The target was a DNA/RNA non-specific endonuclease from *Novosphingobium*, possibly one domain of it; enzymes of this family cut nucleic acids with little regard for sequence. The binder was a 68-residue helical minibinder. Structures and outcomes alike were computed by models, and nothing on this page was measured in an experiment.

Target sequence: MPLEPYQILTNSLMAMRPGSDDWGGVLHELEAIWRQRYPKRSLDSWNPATRTGKRAASDLVWVSLNEFGMLDKHGIAYLFDIVGERLVGAYMVSQGKNPVSRKGEPDDRLKGHPLHDSSLFDRGHTIAHTLGGGCDINVVAQNSTVNRSGRRSMATGFRTLERRAVETPGSLYFVHWLYTGATGGEQVPTGVEQGLLLPRQAPEVYRFDN

Starting design: GETVRRTASEQLRHAAKRYESMRDNFLALAEFFEENGDPEVEAPVEALSNRSAMFRFFIELLKIARDM

Backbone model:
Amino acid sequence: MPLEPYQILTNSLMAMRPGSDDWGGVLHELEAIWRQRYPKRSLDSWNPATRTGKRAASDLVWVSLNEFGMLDKHGIAYLFDIVGERLVGAYMVSQGKNPVSRKGEPDDRLKGHPLHDSSLFDRGHTIAHTLGGGCDINVVAQNSTVNRSGRRSMATGFRTLERRAVETPGSLYFVHWLYTGATGGEQVPTGVEQGLLLPRQAPEVYRFDN
Amino acid sequence: GETVRRTASEQLRHAAKRYESMRDNFLALAEFFEENGDPEVEAPVEALSNRSAMFRFFIELLKIARDM
Repeated sequence: MPLEPYQILTNSLMAMRPGSDDWGGVLHELEAIWRQRYPKRSLDSWNPATRTGKRAASDLVWVSLNEFGMLDKHGIAYLFDIVGERLVGAYMVSQGKNPVSRKGEPDDRLKGHPLHDSSLFDRGHTIAHTLGGGCDINVVAQNSTVNRSGRRSMATGFRTLERRAVETPGSLYFVHWLYTGATGGEQVPTGVEQGLLLPRQAPEVYRFDN
Repeated sequence: GETVRRTASEQLRHAAKRYESMRDNFLALAEFFEENGDPEVEAPVEALSNRSAMFRFFIELLKIARDM
């Protein structure tokens, strides 16, 4: 059970005031966890919108989107590898259920997210549409069993935590895609970690094979 | 599928916010180039009207900015 790397978030979560929306310390640690485990040599990142971080030689870029206008001013933060053209992870603070329907919206899928046209993989949303996730950067080749787990039962599955995030406005929800850097499948992750964080509570994190 | 009931003006305002977020990322990168060096680049024509092609072009521009 891969909770161990996220245990370092416990002190920062316990230090938050009850009901706080100041996630800065927690997010600093979360980014460090993701960057240290990413299979690129450079662990630096940059954010061109805020002019922060280390640009030169960095493969990792922060992009923030609020495609449905229903999230807070920070939106969904995506950490994206622009060289490998693959998503490392995303986080957002839940504002409850997205009121905008998917029905009738154009869905121009990102070319860099390989759907290998098998029953094993879906074009999965990293951040669920119900939480405010859109398409393009948010779409990853997700194992069909993982993508659909927890839909029809209350057993713990990937969709179980998505629903809890929807039901828990103010929680910080994140998804981190795991890669081995391996042959032919560098854009298809081999694992996923999914977390729901609340001030004054231990981190709740699950890992699934992809 | 599910639908969301709103007034027509509310539907339009929600749609506008969605595109505004992507626009803001484009404008921030444009400002970066204006301040740090502004090379001429060729855009695929489909990036003018296809959202996925537009995102891929945005990624290419990020690569250029990284290397500057």

The starting design sat on the target mainly through its helices 2 and 4, with helix 1 at the edge. On helix 2, the binder's N25 hydrogen-bonded to the backbone of the target's S64, F32 lay against the target's R55, and E31 and E35 formed salt bridges with the target's R51. On helix 4, the binder's R51 paired with the target's E67 and D136, while F55, I59 and L62 covered nonpolar surface that included the target's V61, I82 and I137. Near the C-terminus, the binder's R66 reached the target's D59. One feature looked awkward: the binder's E60 sat close to the target's E85, negative beside negative.

## R51V and F55L

Both mutations fell on helix 4. The binder's R51 made salt bridges with the target's E67 and D136, and F55 packed against D136 and I137. With the pair introduced, the predicted verdict for binding was impairment, and the working design stayed as it was. The model could not place either new side chain reliably. Valine cannot replace arginine's charge and leucine lacks phenylalanine's ring, so either loss may have contributed; the variant could not separate them.

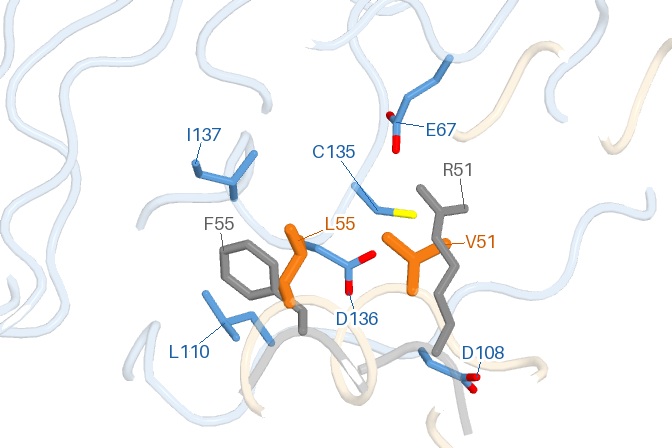
R51V and F55L laid onto the earlier design's pose, near the target's E67, D136 and I137 (old side chains gray, new ones orange, target residues blue). Only one of the repeated predictions is pictured each time, with dashes for its possible hydrogen bonds; a bond that most other predictions lack is treated as absent in the text.

## R51Q

Here the same arginine, with its salt bridges to the target's E67 and D136, became glutamine. The R51Q variant was predicted to bind about as tightly as the working design, which was kept. Q51 hydrogen-bonded to the target's R109 and lay against it, and the binder's F58 gained contact with V63. These new contacts may have offset the lost salt bridges.

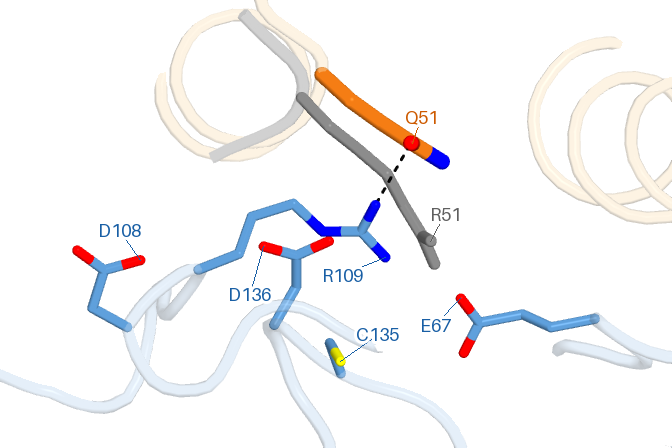
R51Q beside the target's E67, R109 and D136.

## T3N

T3 lay in the loop at the binder's N-terminus, with no steady contact to the target. Measured against the working design, T3N raised predicted affinity by a large margin, and it was carried forward. N3 did not touch the target either, and the binder's R66 even lost a hydrogen bond to the backbone of A57. The contacts do not explain this gain.

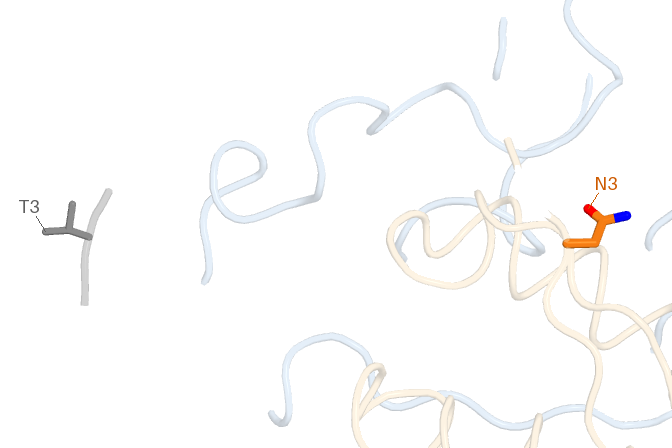
T3N in the binder's N-terminal loop, with the old binder laid onto the new pose and no target residue close enough to draw.

## F32K and L62T

In the working design, F32 on helix 2 packed against the target's R55, and L62 on helix 4 covered W46, V61 and I82. The variant with both mutations showed much reduced predicted binding and was not kept. K32 found no steady partner, T62 kept only I82, and the binder shifted, losing helix 2 contacts with the target's A49, R51 and E67. Lysine near R55 sets positive against positive, and threonine offers less nonpolar surface than leucine; both may have mattered.

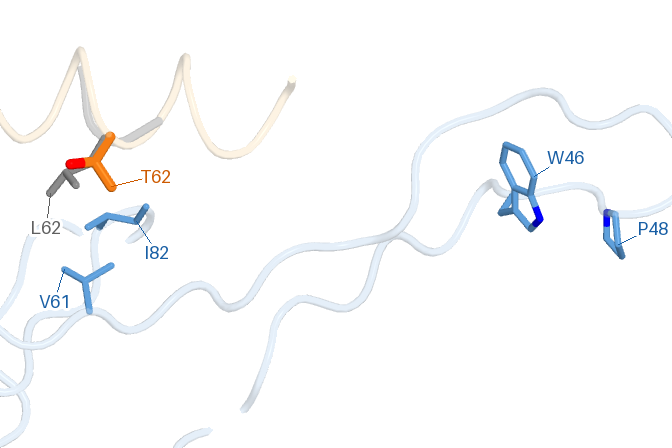
L62T near the target's W46, P48, V61 and I82.

## A28Y and L62T

L62T came back, this time with a mutation at A28, a small helix 2 residue resting on the target's A49. The sequence containing both was predicted to bound far more loosely, so the working design stood. Y28 reached W46, K54 and A56 and hydrogen-bonded to the backbone of K54, but the pose shifted, and the binder's E31, F32 and E35 lost their contacts with the target's R51 and R55. Tyrosine's bulk may have forced the shift, though L62T could also have played a part.

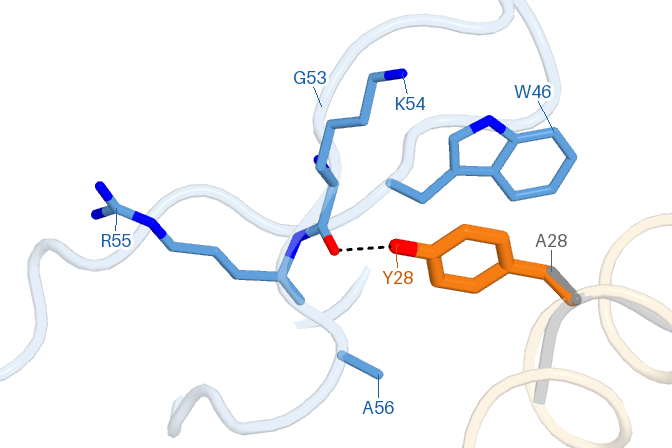
A28Y near the target's W46, K54, R55 and A56, with the old binder laid onto the new pose.

## E60K

This mutation addressed the spot where the binder's E60 sat near the target's E85. With E60K introduced, the predicted verdict for binding was severe impairment, and E60 was retained. Opposite charges should attract, yet K60 made no steady contact with the target. Charge alone would have suggested a gain, and the contacts do not explain the loss.

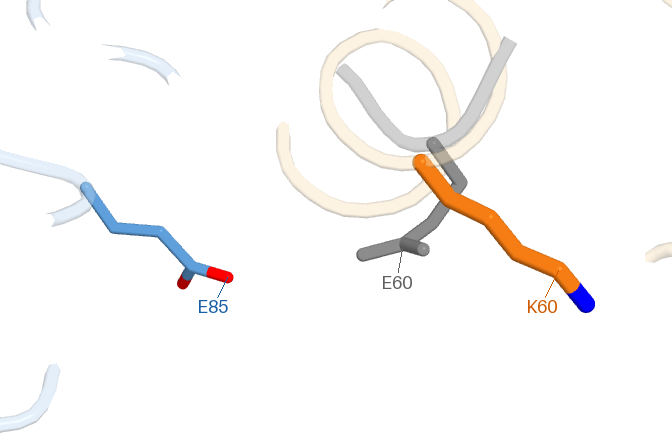
E60K beside the target's E85.

## A43I

A43, on the binder's second strand, did not touch the target. The A43I variant was predicted to bind much less tightly than the working design, which went on unchanged. I43 made no steady contact with the target either, so the interface offers no explanation.

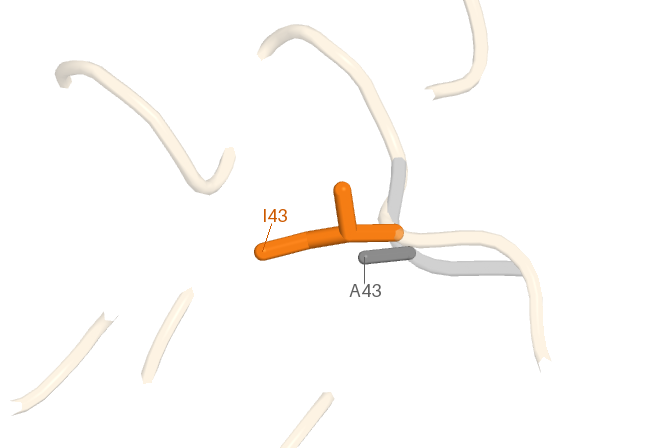
A43I on the binder's second strand, with no target residue close enough to draw.

## F32E and E60D

F32 still packed against the target's R55, and E60 still sat near E85. Against the working design, this pair lowered predicted affinity, and neither mutation was kept. E32 formed a salt bridge with R55 and touched W46, while D60 remained a negative charge beside E85. The new salt bridge apparently did not make up for whatever was lost, perhaps including phenylalanine's aromatic surface, but E60D clouds that reading.

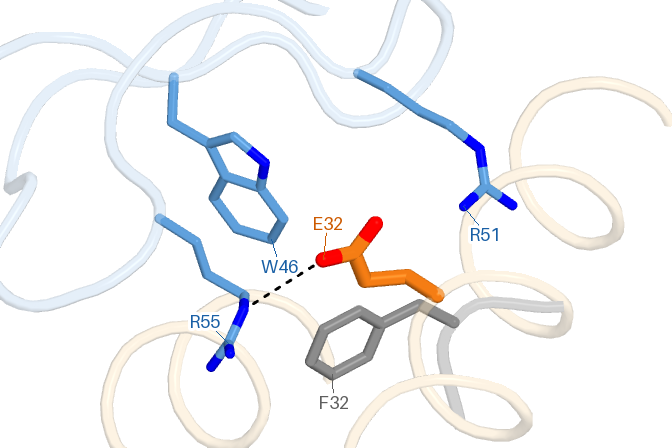
F32E near the target's W46, R51 and R55.

## E60L and R66L

Alongside another mutation at E60, this variant altered R66, whose side chain paired with the target's D59, hydrogen-bonded to the backbone of S58 and packed on A57, S58 and I82. The variant showed a steep drop in predicted binding, and the working design remained in place. Neither leucine was placed with confidence. Leucine cannot form a salt bridge with D59, which is a likely part of the loss, though E60L may have added to it.

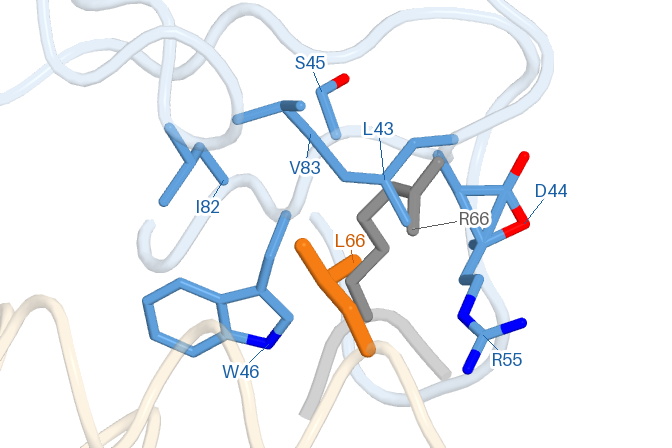
R66L near the target's W46, R55 and I82.

## E20P

E20 sat on helix 2 without steady contact to the target. The sequence containing E20P was predicted to bind far more loosely and was set aside. P20 touched nothing on the target, and the backbone hydrogen bond from the binder's R66 to the target's R55 disappeared. Proline often disturbs helices, so a change within the binder is a possible cause.

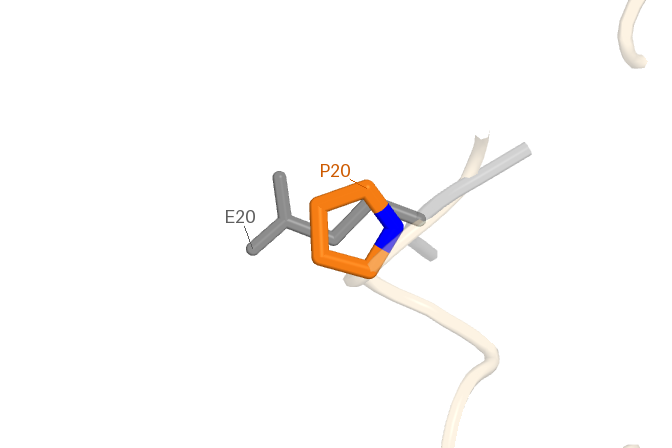
E20P on helix 2, with no target residue close enough to draw.

## E35Q

E35, on helix 2, held a salt bridge with the target's R51. With E35Q introduced, the predicted verdict for binding was strong impairment, and E35 stayed. Q35 still hydrogen-bonded to the target's R51, but it carries no charge; losing the charge pairing probably hurt.

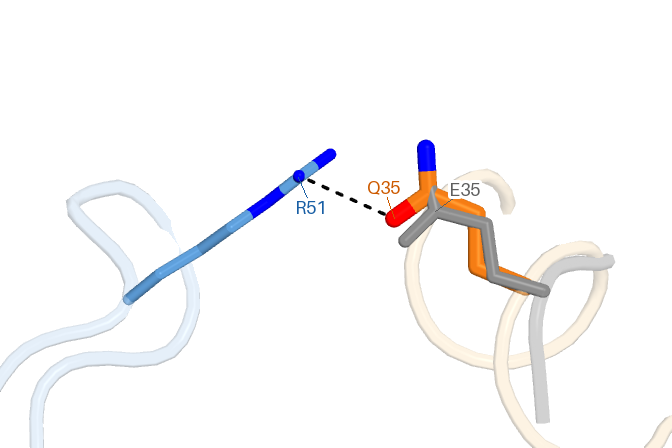
E35Q beside the target's R51.

## F55Y

In the working design, F55 packed against the target's I137. The F55Y variant was predicted to bind far less tightly, and phenylalanine was kept. The model gave no dependable position for Y55. Tyrosine keeps the ring but adds a polar hydroxyl, which may suit this partly nonpolar spot poorly.

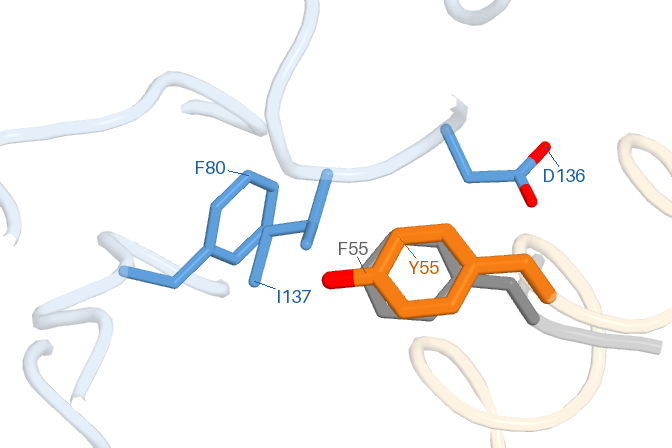
F55Y near the target's F80, D136 and I137.

## S21Y and A65K

Two small residues were enlarged together: S21 on helix 2, which touched the target's E67, and A65 on helix 4, which packed on W46 and made a backbone hydrogen bond to R55. Relative to the working design, the pair lowered predicted affinity sharply, and both were dropped. Neither new side chain had a trustworthy placement. Crowding is plausible, since both replacements are much larger, but the two effects cannot be told apart.

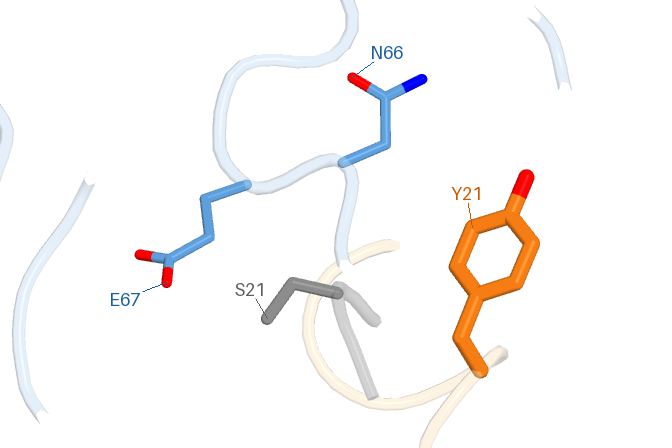
S21Y laid onto the earlier design's pose, near the target's N66 and E67.

## N25Y and A28M

Both mutations were on helix 2, where N25 hydrogen-bonded to the backbone of the target's S64 and A28 rested on A49. The variant showed improved predicted binding, and both mutations were carried forward. Y25 hydrogen-bonded to the backbone of W62 and packed on V63 and L65; M28 covered P48 and A49. The binder's E31 lost its salt bridge with the target's R51, but the added nonpolar contact probably outweighed such losses. The share owed to each mutation is unknown.

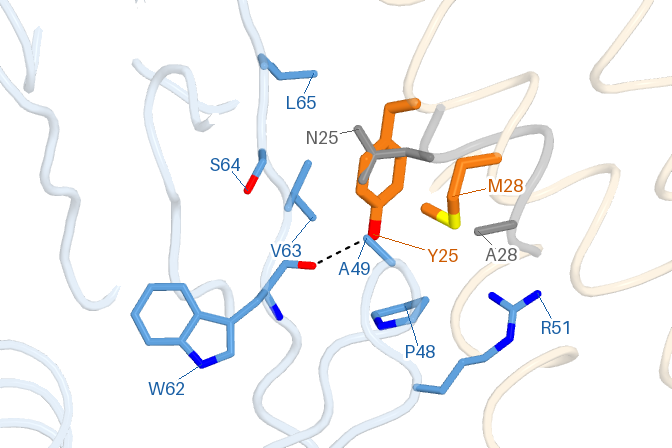
N25Y and A28M near the target's P48, A49, W62, V63 and L65.

## R51E

The binder's R51 still paired with the target's E67 and D136, and also packed on P106. The sequence containing R51E was predicted to bind much more loosely, leaving the working design unchanged. E51 had no reliable pose. A negative side chain facing E67 and D136 would likely be repelled.

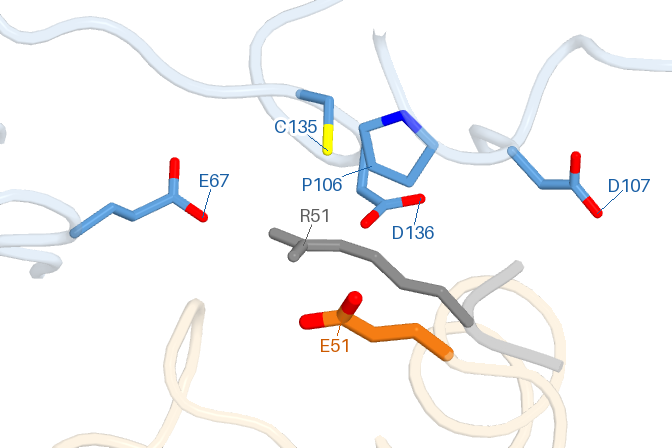
R51E laid onto the earlier design's pose, near the target's E67, P106 and D136.

## Where the design ended up

The best design overall was the starting sequence with T3N, N25Y and A28M, predicted to bind far better than the start.

Final design: GENVRRTASEQLRHAAKRYESMRDYFLMLAEFFEENGDPEVEAPVEALSNRSAMFRFFIELLKIARDM

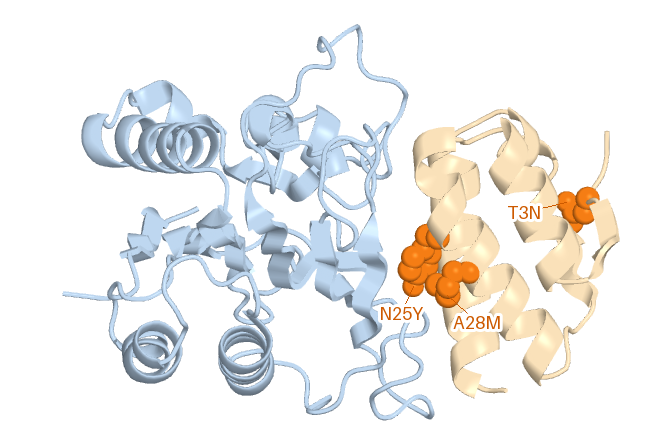
The whole final complex, with the target pale blue, the binder pale orange and the side chains that differ from the start shown as orange spheres.

## What this target wants from a binder

The predictions favor a binder that covers the target's nonpolar patches and answers its charges. On helix 2, position 25 suited a tyrosine against V63 and L65, and position 28 a methionine against P48 and A49, though these were tried only together. Tyrosine at 28 appeared only in a much weaker variant that also carried L62T.

Aromatic F55 was favored over tyrosine near I137. F32 and L62 also look worth keeping, but their replacements always came with other mutations.

Charge needs matching site by site. E35 was favored opposite the target's R51, and R66 probably belongs opposite D59. At binder position 51, arginine and glutamine fared about equally, while glutamate, facing E67 and D136, is best avoided. E60 is a caution: it sits beside a like charge, yet lysine there was predicted to be far worse.

Positions 21 and 65 may need small residues, a lesson resting on one paired variant. Finally, residues away from the interface still mattered: T3N helped, while A43I and E20P hurt, so such positions deserve testing even when no contact predicts the result.